Scientist: How does an antibody hold a surface where greasy side chains lie among charges and loops, when every polar group it buries must give up water? The target is a PIN domain-containing protein from Rhodococcus.

Target sequence: MPIRAVLDAPALTPPRVRDVLLALAEDALYRPYWSDGIVAEVERRLPAHMSRPARDFLFAELDTAFPEARVTWPATVLREVPYVSDPRDAHLTAVALFAQADVVVTTDVALARSLERSGVEPQTPDAFVAYVLDADPRRSVRVLHRMARRRWLRPGEELADAALRARLAAWARAALGDNSADLLAADPP

Starting antibody Fv, heavy and light: VH: QVQLVESGAEVKKPGSSVKVSCKASGGTFRFLSLSWVRQAPGQGPEWMGGIIPLVNSAKYAPKFQGRVTITADDFAGTVYMELSSLRSEDTAMYYCAKNGNLTSVYYMEVWGKGTTVTVSS VL: QSVLTQPPSVSAAPGQKVTISCSGSSSSTDMPRLSWYQQLPGTAPKLLIYDADERPSGIPDRFSGSKSGTSATLGITGLQTGDEADYYCGTPERISRKPFVFGGGTKLTVL

Folding the sequences together gives this model.
């Protein structure tokens, strides 16, 4: 069974990080989960100049591609979540429980420490993407190369596989971290 | 702080089923994460499955999938493990344990004393 | 389990140090969140080490753990006759997608 991961709003907000995470999920290399609260926070973080139709299209595409990802639970559960001082921890703990998630993907260090105290495993996007790459390197790299050629290159731009690998690794080092970048630089094919 | 007590020893015939209980106290039951582990005589422990009572969701080791059912009764503060189609190799000590984390099984920090299930004709 | 390999036995004299190894049975086994358990004769297993090198409250510091890649070690110093037991490693193995597996165990004899 693929790993089950809650994607926190900071992981879903940067467009290219989102592209990477969702491309891997679309090929079933892991199962993504979120909530109404996470989606609302993503919407609040989107650029102020992004049009309303573009915002609506983004979220409609997420629901179409990942119909099982949006997790719900009874309203009373948040009052019963194990003691936490951060309301965001209580929310993510509930999402993780009802998604039966293995991890919560987030960049927030203070929240990650709080999640660990609640018994919920946090991972950075770098650690998580590296996990997925390492579990199935050939398939993962193929998925990301296809996504990048479709979404990150200009129309008509062509790059050899080695050049694309170097570009992805450079982007990952800046945007994710060394773990993902090192794996992307070492093209398995 | 959390204490786990399994039900009493049982002797069963081949082909029958056994249902072992584990009463948990000293914590908020529905937010526990619990495992069942067995250990045949002279052998190492073997993880069978686990449950999170809040969501009543159980996971099973592939070896036991289809023969084991793990359930929780929040009112009674009790988890049950039922093993069907018993065979002589199911003779073992059966433990319940509290996992140290909530959403995945990373380690088992509190163990019951265990209960024996003997399968003989 | 065939996934985690431990030596079947080790021995040392009282007061000495012993190490017990645990290794993945394939080069891709990472052993995430590795834990160690002590089982005294006739008793349930007891958690000694979690997350490869962390001790729960009540475990003396003469028990230590370390891990490098696919190999891990439990160290016991100042051996006592009461340390004579079976010792197991365990992990939620990432690659095989198994929820949790134990090693085959190591019997420690204190001579």
């Amino acid at each position: 069974m693929p790993i089950r991961a809650v994607l926190d709003a900071p992981a879903l907000t940067p467009p290219r990080v989102r592209d990477v995470l969702l491309a891997l999920a679309e090929d079933a290399l892991y199962r993504p989960y979120w909530s109404d609260g996470i989606v609302a926070e993503v919407e609040r973080r989107l650029p102020a100049h992004m049009s309303r139709p573009a915002r609506d299209f983004l979220f409609a595409e997420l629901d179409t591609a990942f119909p099982e990802a949006r997790v719900t639970w009874p309203a009373t559960v948040l009052r019963e979540v194990p003691y936490v001082s951060d309301p965001r921890d209580a929310h993510l703990t509930a999402v993780a429980l009802f998604a039966q998630a293995d991890v919560v993907v987030t960049t927030d260090v203070a929240l990650a420490r709080s999640l660990e105290r609640s018994g919920v495993e946090p991972q950075t996007p770098d650690a998580f993407v590296a996990y997925v790459l390492d579990a199935d390197p050939r398939r993962s790299v193929r998925v990301l190369h296809r996504m990048a050629r479709r979404r990150w290159l200009r129309p008509g731009e062509e790059l050899a596989d080695a050049a694309l690998r170097a570009r992805l690794a450079a982007w990952a080092r800046a945007a994710l971290g060394d773990n993902s970048a090192d794996l992307l630089a070492a093209d398995p094919p | 702080q959390v204490q786990l007590v399994e039900s009493g020893a049982e002797v069963k015939k081949p082909g029958s089923s056994v249902k072992v209980s584990c009463k948990a106290s000293g914590g908020t039951f529905r937010f526990l994460s619990l495992s069942w582990v067995r250990q045949a005589p002279g052998q190492g422990p073997e993880w069978m499955g686990g449950i999170i009572p809040l969501v009543n969701s159980a996971k099973y080791a592939p070896k036991f999938q289809g023969r084991v059912t793990i359930t929780a009764d929040d009112f009674a503060g009790t988890v049950y493990m039922e093993l069907s189609s018993l065979r002589s190799e199911d003779t073992a000590m059966y433990y319940c344990a509290k996992n140290g984390n909530l959403t995945s099984v990373y380690y088992m920090e509190v163990w019951g004393k265990g209960t024996t299930v003997t399968v003989s004709s | 389990q065939s996934v985690l390999t431990q030596p079947p036995s080790v021995s040392a004299a009282p007061g000495q140090k012993v190490t017990i190894s645990c290794s993945g049975s394939s080069s891709s086994t990472d052993m995430p969140r590795l834990s160690w358990y002590q089982q005294l004769p006739g008793t349930a297993p007891k958690l000694l080490i979690y997350d490869a090198d962390e001790r729960p409250s009540g475990i003396p510091d003469r028990f230590s753990g370390s891990k490098s890649g696919t190999s891990a070690t439990l160290g016991i110093t100042g051996l006592q006759t009461g340390d004579e037991a079976d010792y197991y490693c365990g992990t939620p193995e990432r690659i095989s997608r198994k929820p949790f597996v134990f090693g085959g165990g190591t019997k420690l004899t204190v001579l």

Colleague: The structures, like every gain, loss and tie, are computational estimates rather than measurements. Numbering runs sequentially along each chain. Antibody residues are marked heavy or light, and the rest are the target's.

Scientist: Can heavy L54I, in CDR-H2, out-bind the starting design?

Colleague: Yes, it is predicted to, and it becomes the incumbent. The leucine only grazes Val77, Leu97 and Phe98, whereas isoleucine rests against Val77 and Phe98. Branching nearer the backbone probably suits this hydrophobic patch. Heavy Thr103 also gains a backbone hydrogen bond to Gly119, and light Arg33 a salt bridge to Glu116.

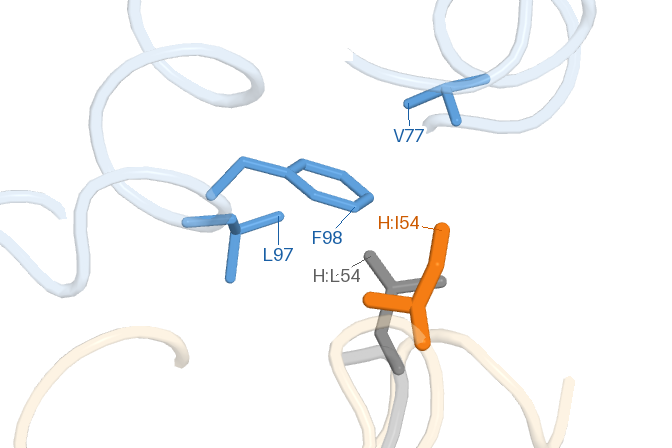
Heavy L54I beside Val77, Leu97 and Phe98, with the old side chain gray, the new one orange and target residues blue. Dashes in these pictures mark polar contacts in a single prediction; the text goes by what most predictions agree on, which may be fewer bonds.

Scientist: Would heavy T103P, in CDR-H3, hurt the grip on the target?

Colleague: Yes, predicted binding weakens greatly, so the threonine stays. It touches Ala96 and Leu97 and hydrogen bonds to Gly119's backbone, while the proline design has no reliable placement. Proline lacks an amide hydrogen and restricts the backbone, which may prevent that pairing.

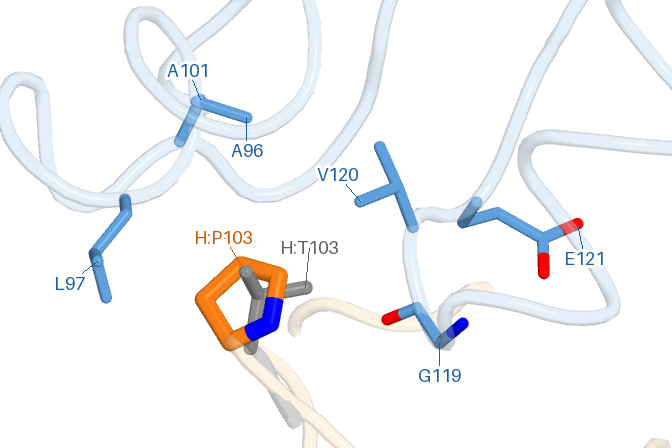
Heavy T103P near Ala96, Leu97 and Gly119.

Scientist: Is binding enhanced by heavy T103V?

Colleague: Yes, the prediction improves, giving a new incumbent. Valine keeps threonine's shape but has a methyl for the hydroxyl. It gives up the Gly119 bonds and Ala96 contact, lies against Leu97 and Val120, and pairs with Ser118's backbone, as heavy Leu102 now does too. The spot seems to suit a nonpolar side chain on an ordinary backbone.

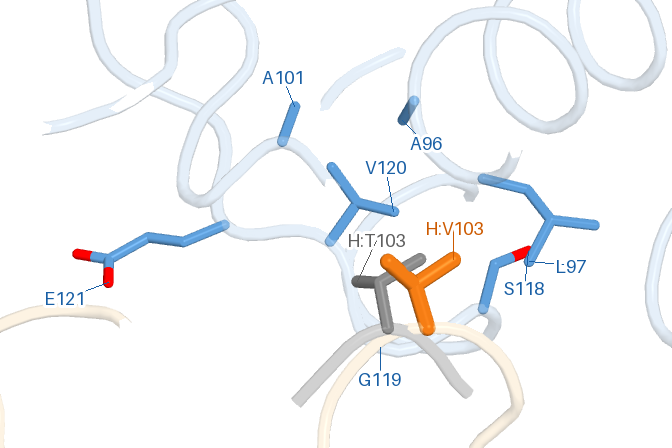
Heavy T103V among Leu97, Ser118, Gly119 and Val120.

Scientist: Would you expect heavy N101V, in the same loop, to destabilise the complex?

Colleague: No, predicted stability stays about the same, and the incumbent keeps its asparagine. Both residues touch Gly119, but valine loses a hydrogen bond to Arg117's backbone. Perhaps that bond only just repays the cost of shedding water.

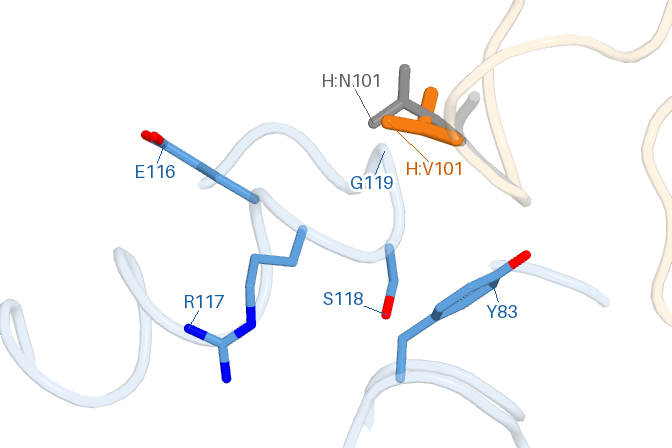
Heavy N101V beside Arg117 and Gly119.

Scientist: Can heavy V55L in CDR-H2, together with heavy S104P in CDR-H3, out-bind the incumbent?

Colleague: No, the pair is predicted to fall far short and is dropped. Leucine adds Phe98 to valine's contacts with Leu97 and Gln100. Proline touches Asp102 but loses serine's hydrogen bonds to Gly119, and heavy Leu102 loses its bond to Ser118. Disturbed backbone pairing is plausible, though neither swap can be blamed separately.

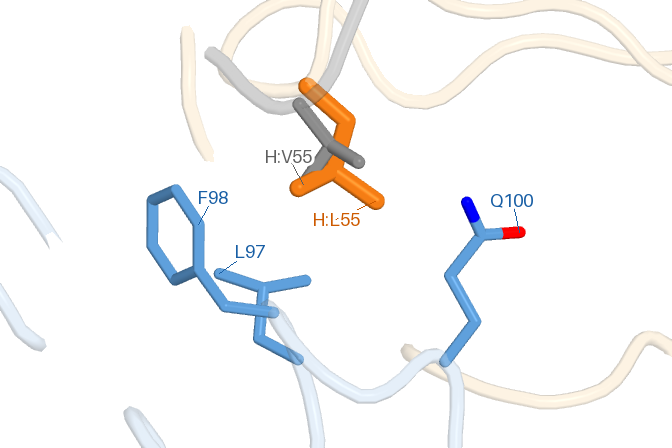
Heavy V55L beside Leu97, Phe98 and Gln100.

Scientist: Would heavy S104Y alone hurt the grip?

Colleague: Yes, modelled binding is much weaker, so the serine stays. Tyrosine keeps the backbone pairing with Gly119 and leans on that residue, but loses serine's additional hydrogen bond there. The ring may be awkward so close to the target's backbone, although the contacts hardly explain so large a drop.

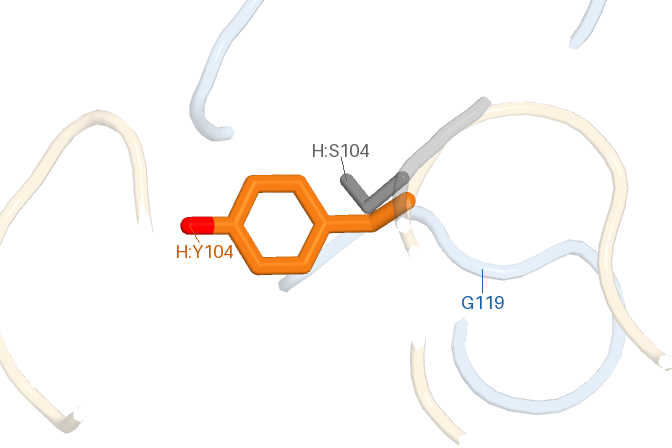
Heavy S104Y next to Gly119.

Scientist: Is binding enhanced by light E54K, in CDR-L2?

Colleague: Yes, it is computed to be, and this design takes over. The glutamate has no lasting target contact, while lysine forms a salt bridge with Glu116. Reversing the charge near an acid probably helps. Light Arg97 also picks up Met1 and a salt bridge to Asp102.

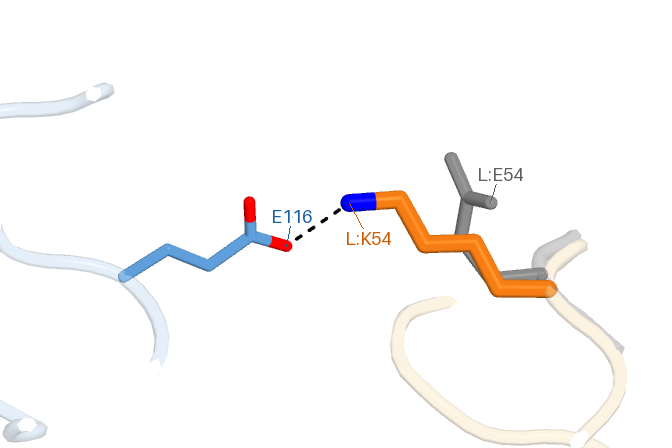
Light E54K with Glu116.

Scientist: Would you expect heavy L102Y, in CDR-H3, to destabilise the complex?

Colleague: Yes, it is predicted to be far less stable, and the leucine stays. Leucine nestles among Pro82, Tyr83, Leu97 and Ser118. Tyrosine trades Tyr83 for Thr93 and loses the backbone bond to Ser118, while heavy Asn101, Val103 and Ser104 each lose a hydrogen bond too. The larger ring probably pushes the loop out of alignment.

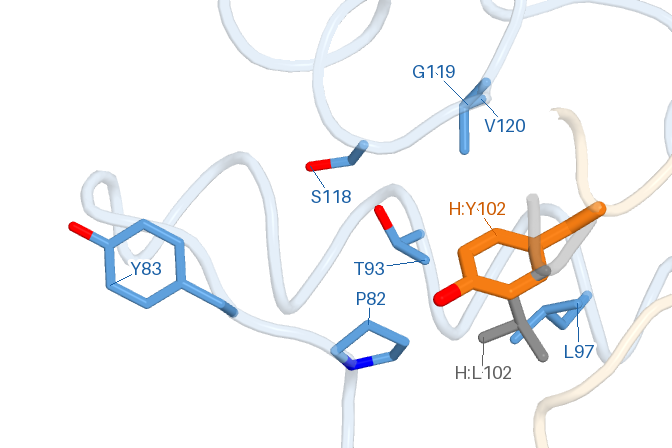
Heavy L102Y among Pro82, Tyr83, Thr93, Leu97 and Ser118.

Scientist: Can heavy S104E, combined with light D51N in CDR-L2, out-bind the incumbent?

Colleague: Yes, in the prediction it can, and both swaps carry forward. Light Asp51 puts a negative charge near Glu116, whereas asparagine hydrogen bonds to it. At heavy 104, serine's bond to Gly119 gives way to backbone pairing and close contact there, though the glutamate sits near Asp102, a like charge. The salt bridges from light Lys54 and light Arg97 disappear. Relief of repulsion at Glu116 may contribute, but the credit cannot be divided.

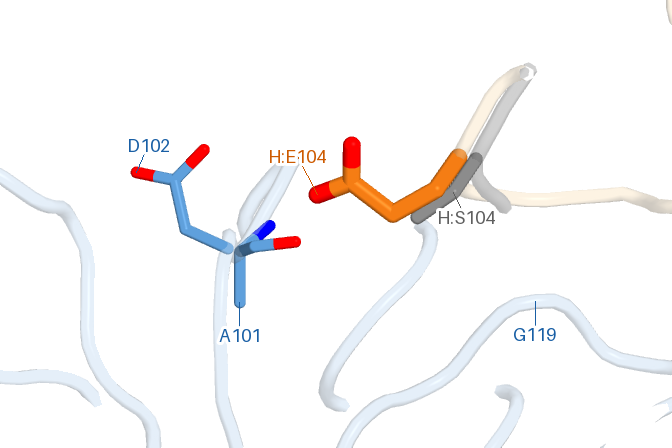
Heavy S104E near Asp102 and Gly119.

Scientist: Would heavy I54N hurt the grip?

Colleague: Yes, expected binding drops steeply, and the isoleucine is kept. It rests on Phe98, while the asparagine design cannot be placed with confidence. An amide of similar size is presumably a poor partner for a greasy patch that offers little to replace its water.

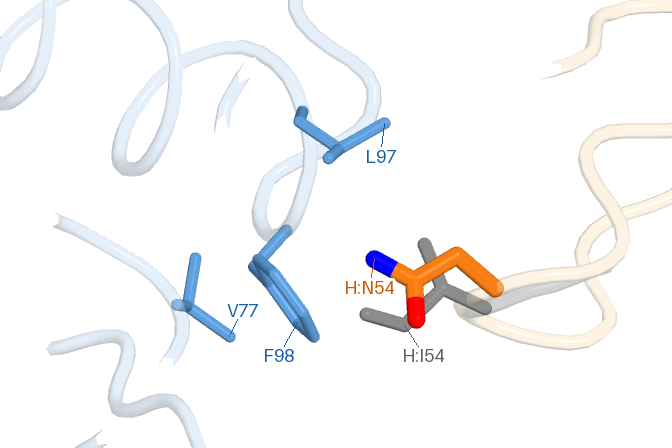
Heavy I54N, laid onto the earlier design's pose, near Val77, Leu97 and Phe98.

Scientist: Is binding enhanced by heavy G100P, in CDR-H3?

Colleague: No, it is predicted to be greatly diminished, so the glycine remains. Its backbone hydrogen bonds to Arg117, but with proline no dependable pose emerges. The loop may need a conformation, or simply room, that proline denies it.

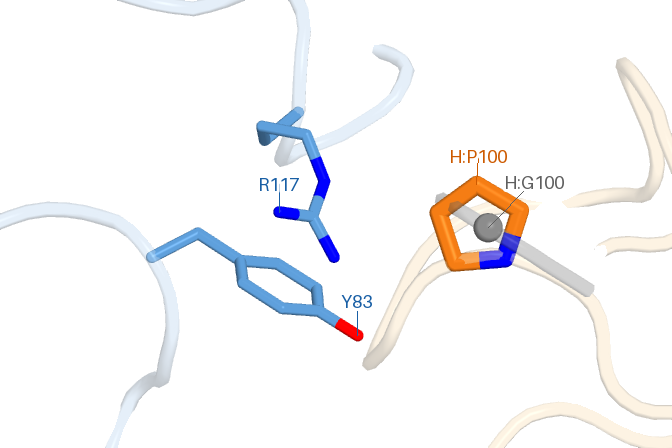
Heavy G100P, laid onto the earlier design's pose, near Tyr83 and Arg117.

Scientist: Would you expect light R33Y, in CDR-L1, to destabilise the complex?

Colleague: Yes, severely in the model, so the incumbent stands. Arginine only brushes Glu116, and tyrosine actually hydrogen bonds to it, though heavy Asn101 loses its bond to that residue's backbone. The contacts do not fully explain this. Positive charge may help near an acid even without a steady salt bridge.

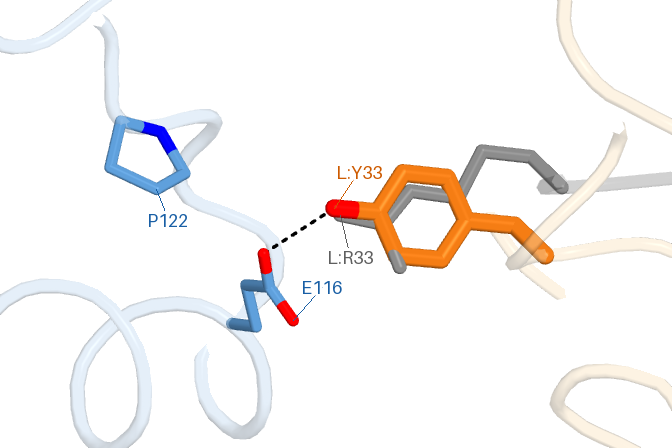
Light R33Y near Glu116 and Pro122.

Scientist: Can heavy I52V, in CDR-H2, out-bind the incumbent?

Colleague: No, it ties in the prediction and is not adopted. Both side chains touch Leu97, so isoleucine's extra carbon seems dispensable. New contacts from heavy Ser57 and heavy Lys59 to Gln100 bring no evident net gain.

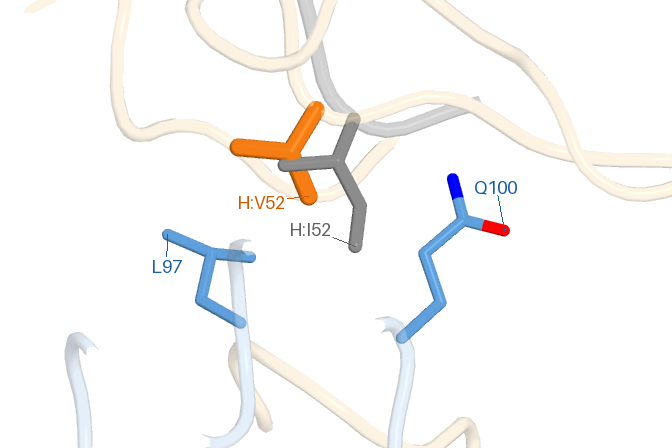
Heavy I52V beside Leu97 and Gln100.

Scientist: Would heavy Y106S, in CDR-H3, hurt the grip?

Colleague: Yes, it is expected to weaken binding, and the tyrosine stays. The tyrosine lies against Gly119, while serine makes no persistent contact. Losing that cover apparently costs more than is gained by heavy Glu104 no longer sitting close to Asp102.

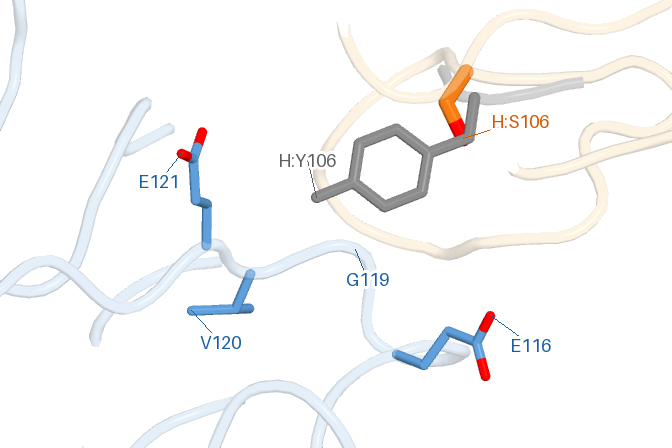
Heavy Y106S near Gly119 and Glu121.

Scientist: Is binding enhanced by heavy I54L, restoring the starting residue?

Colleague: No, predicted binding is diminished, so isoleucine holds its place. Both touch Phe98, and heavy Tyr106 even gains a hydrogen bond to Glu121, so the contacts do not explain the loss. It does agree with the earlier comparison, suggesting that shape matters here.

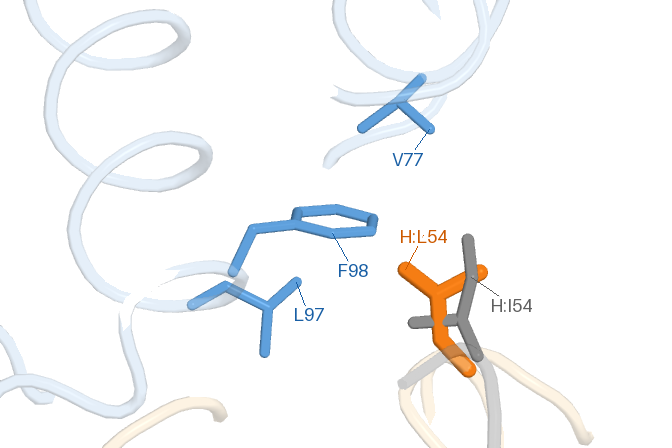
Heavy I54L beside Val77, Leu97 and Phe98.

Scientist: Which design is best overall?

Colleague: The one with heavy L54I, T103V and S104E plus light D51N and E54K. It is predicted to bind far better than the start, with a confidently modelled interface.

Its sequences: VH: QVQLVESGAEVKKPGSSVKVSCKASGGTFRFLSLSWVRQAPGQGPEWMGGIIPIVNSAKYAPKFQGRVTITADDFAGTVYMELSSLRSEDTAMYYCAKNGNLVEVYYMEVWGKGTTVTVSS VL: QSVLTQPPSVSAAPGQKVTISCSGSSSSTDMPRLSWYQQLPGTAPKLLIYNADKRPSGIPDRFSGSKSGTSATLGITGLQTGDEADYYCGTPERISRKPFVFGGGTKLTVL

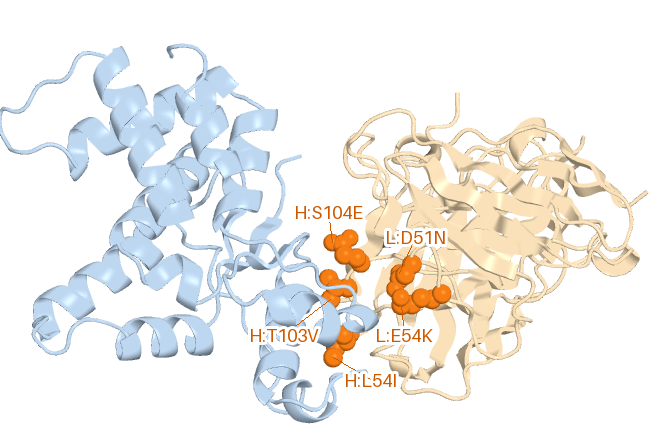
The whole final complex, with the target pale blue, the binder pale orange and side chains that differ from the start as orange spheres.

Scientist: So what does this target want from a binder?

Colleague: The predictions favor nonpolar cover over Leu97 and Phe98, with isoleucine at heavy 54 and either isoleucine or valine at heavy 52. Heavy Phe31 extends that cover to Val77 and Pro82, and heavy Arg30 pairs with Glu80, though neither is varied here.

They also favor CDR-H3 hydrogen bonding along the target from Glu116 to Gly119, with glycine at heavy 100, leucine at 102, valine at 103 and tyrosine at 106. Heavy 101 accepts asparagine or valine. Around Glu116, they prefer positive or neutral partners to acids: light Arg33, Lys54 and Asn51, the last supported only together with heavy Glu104.

They warn against proline at heavy 100 or 103, tyrosine at heavy 102, heavy 104 or light 33, asparagine at heavy 54, and shrinking heavy 106 to serine.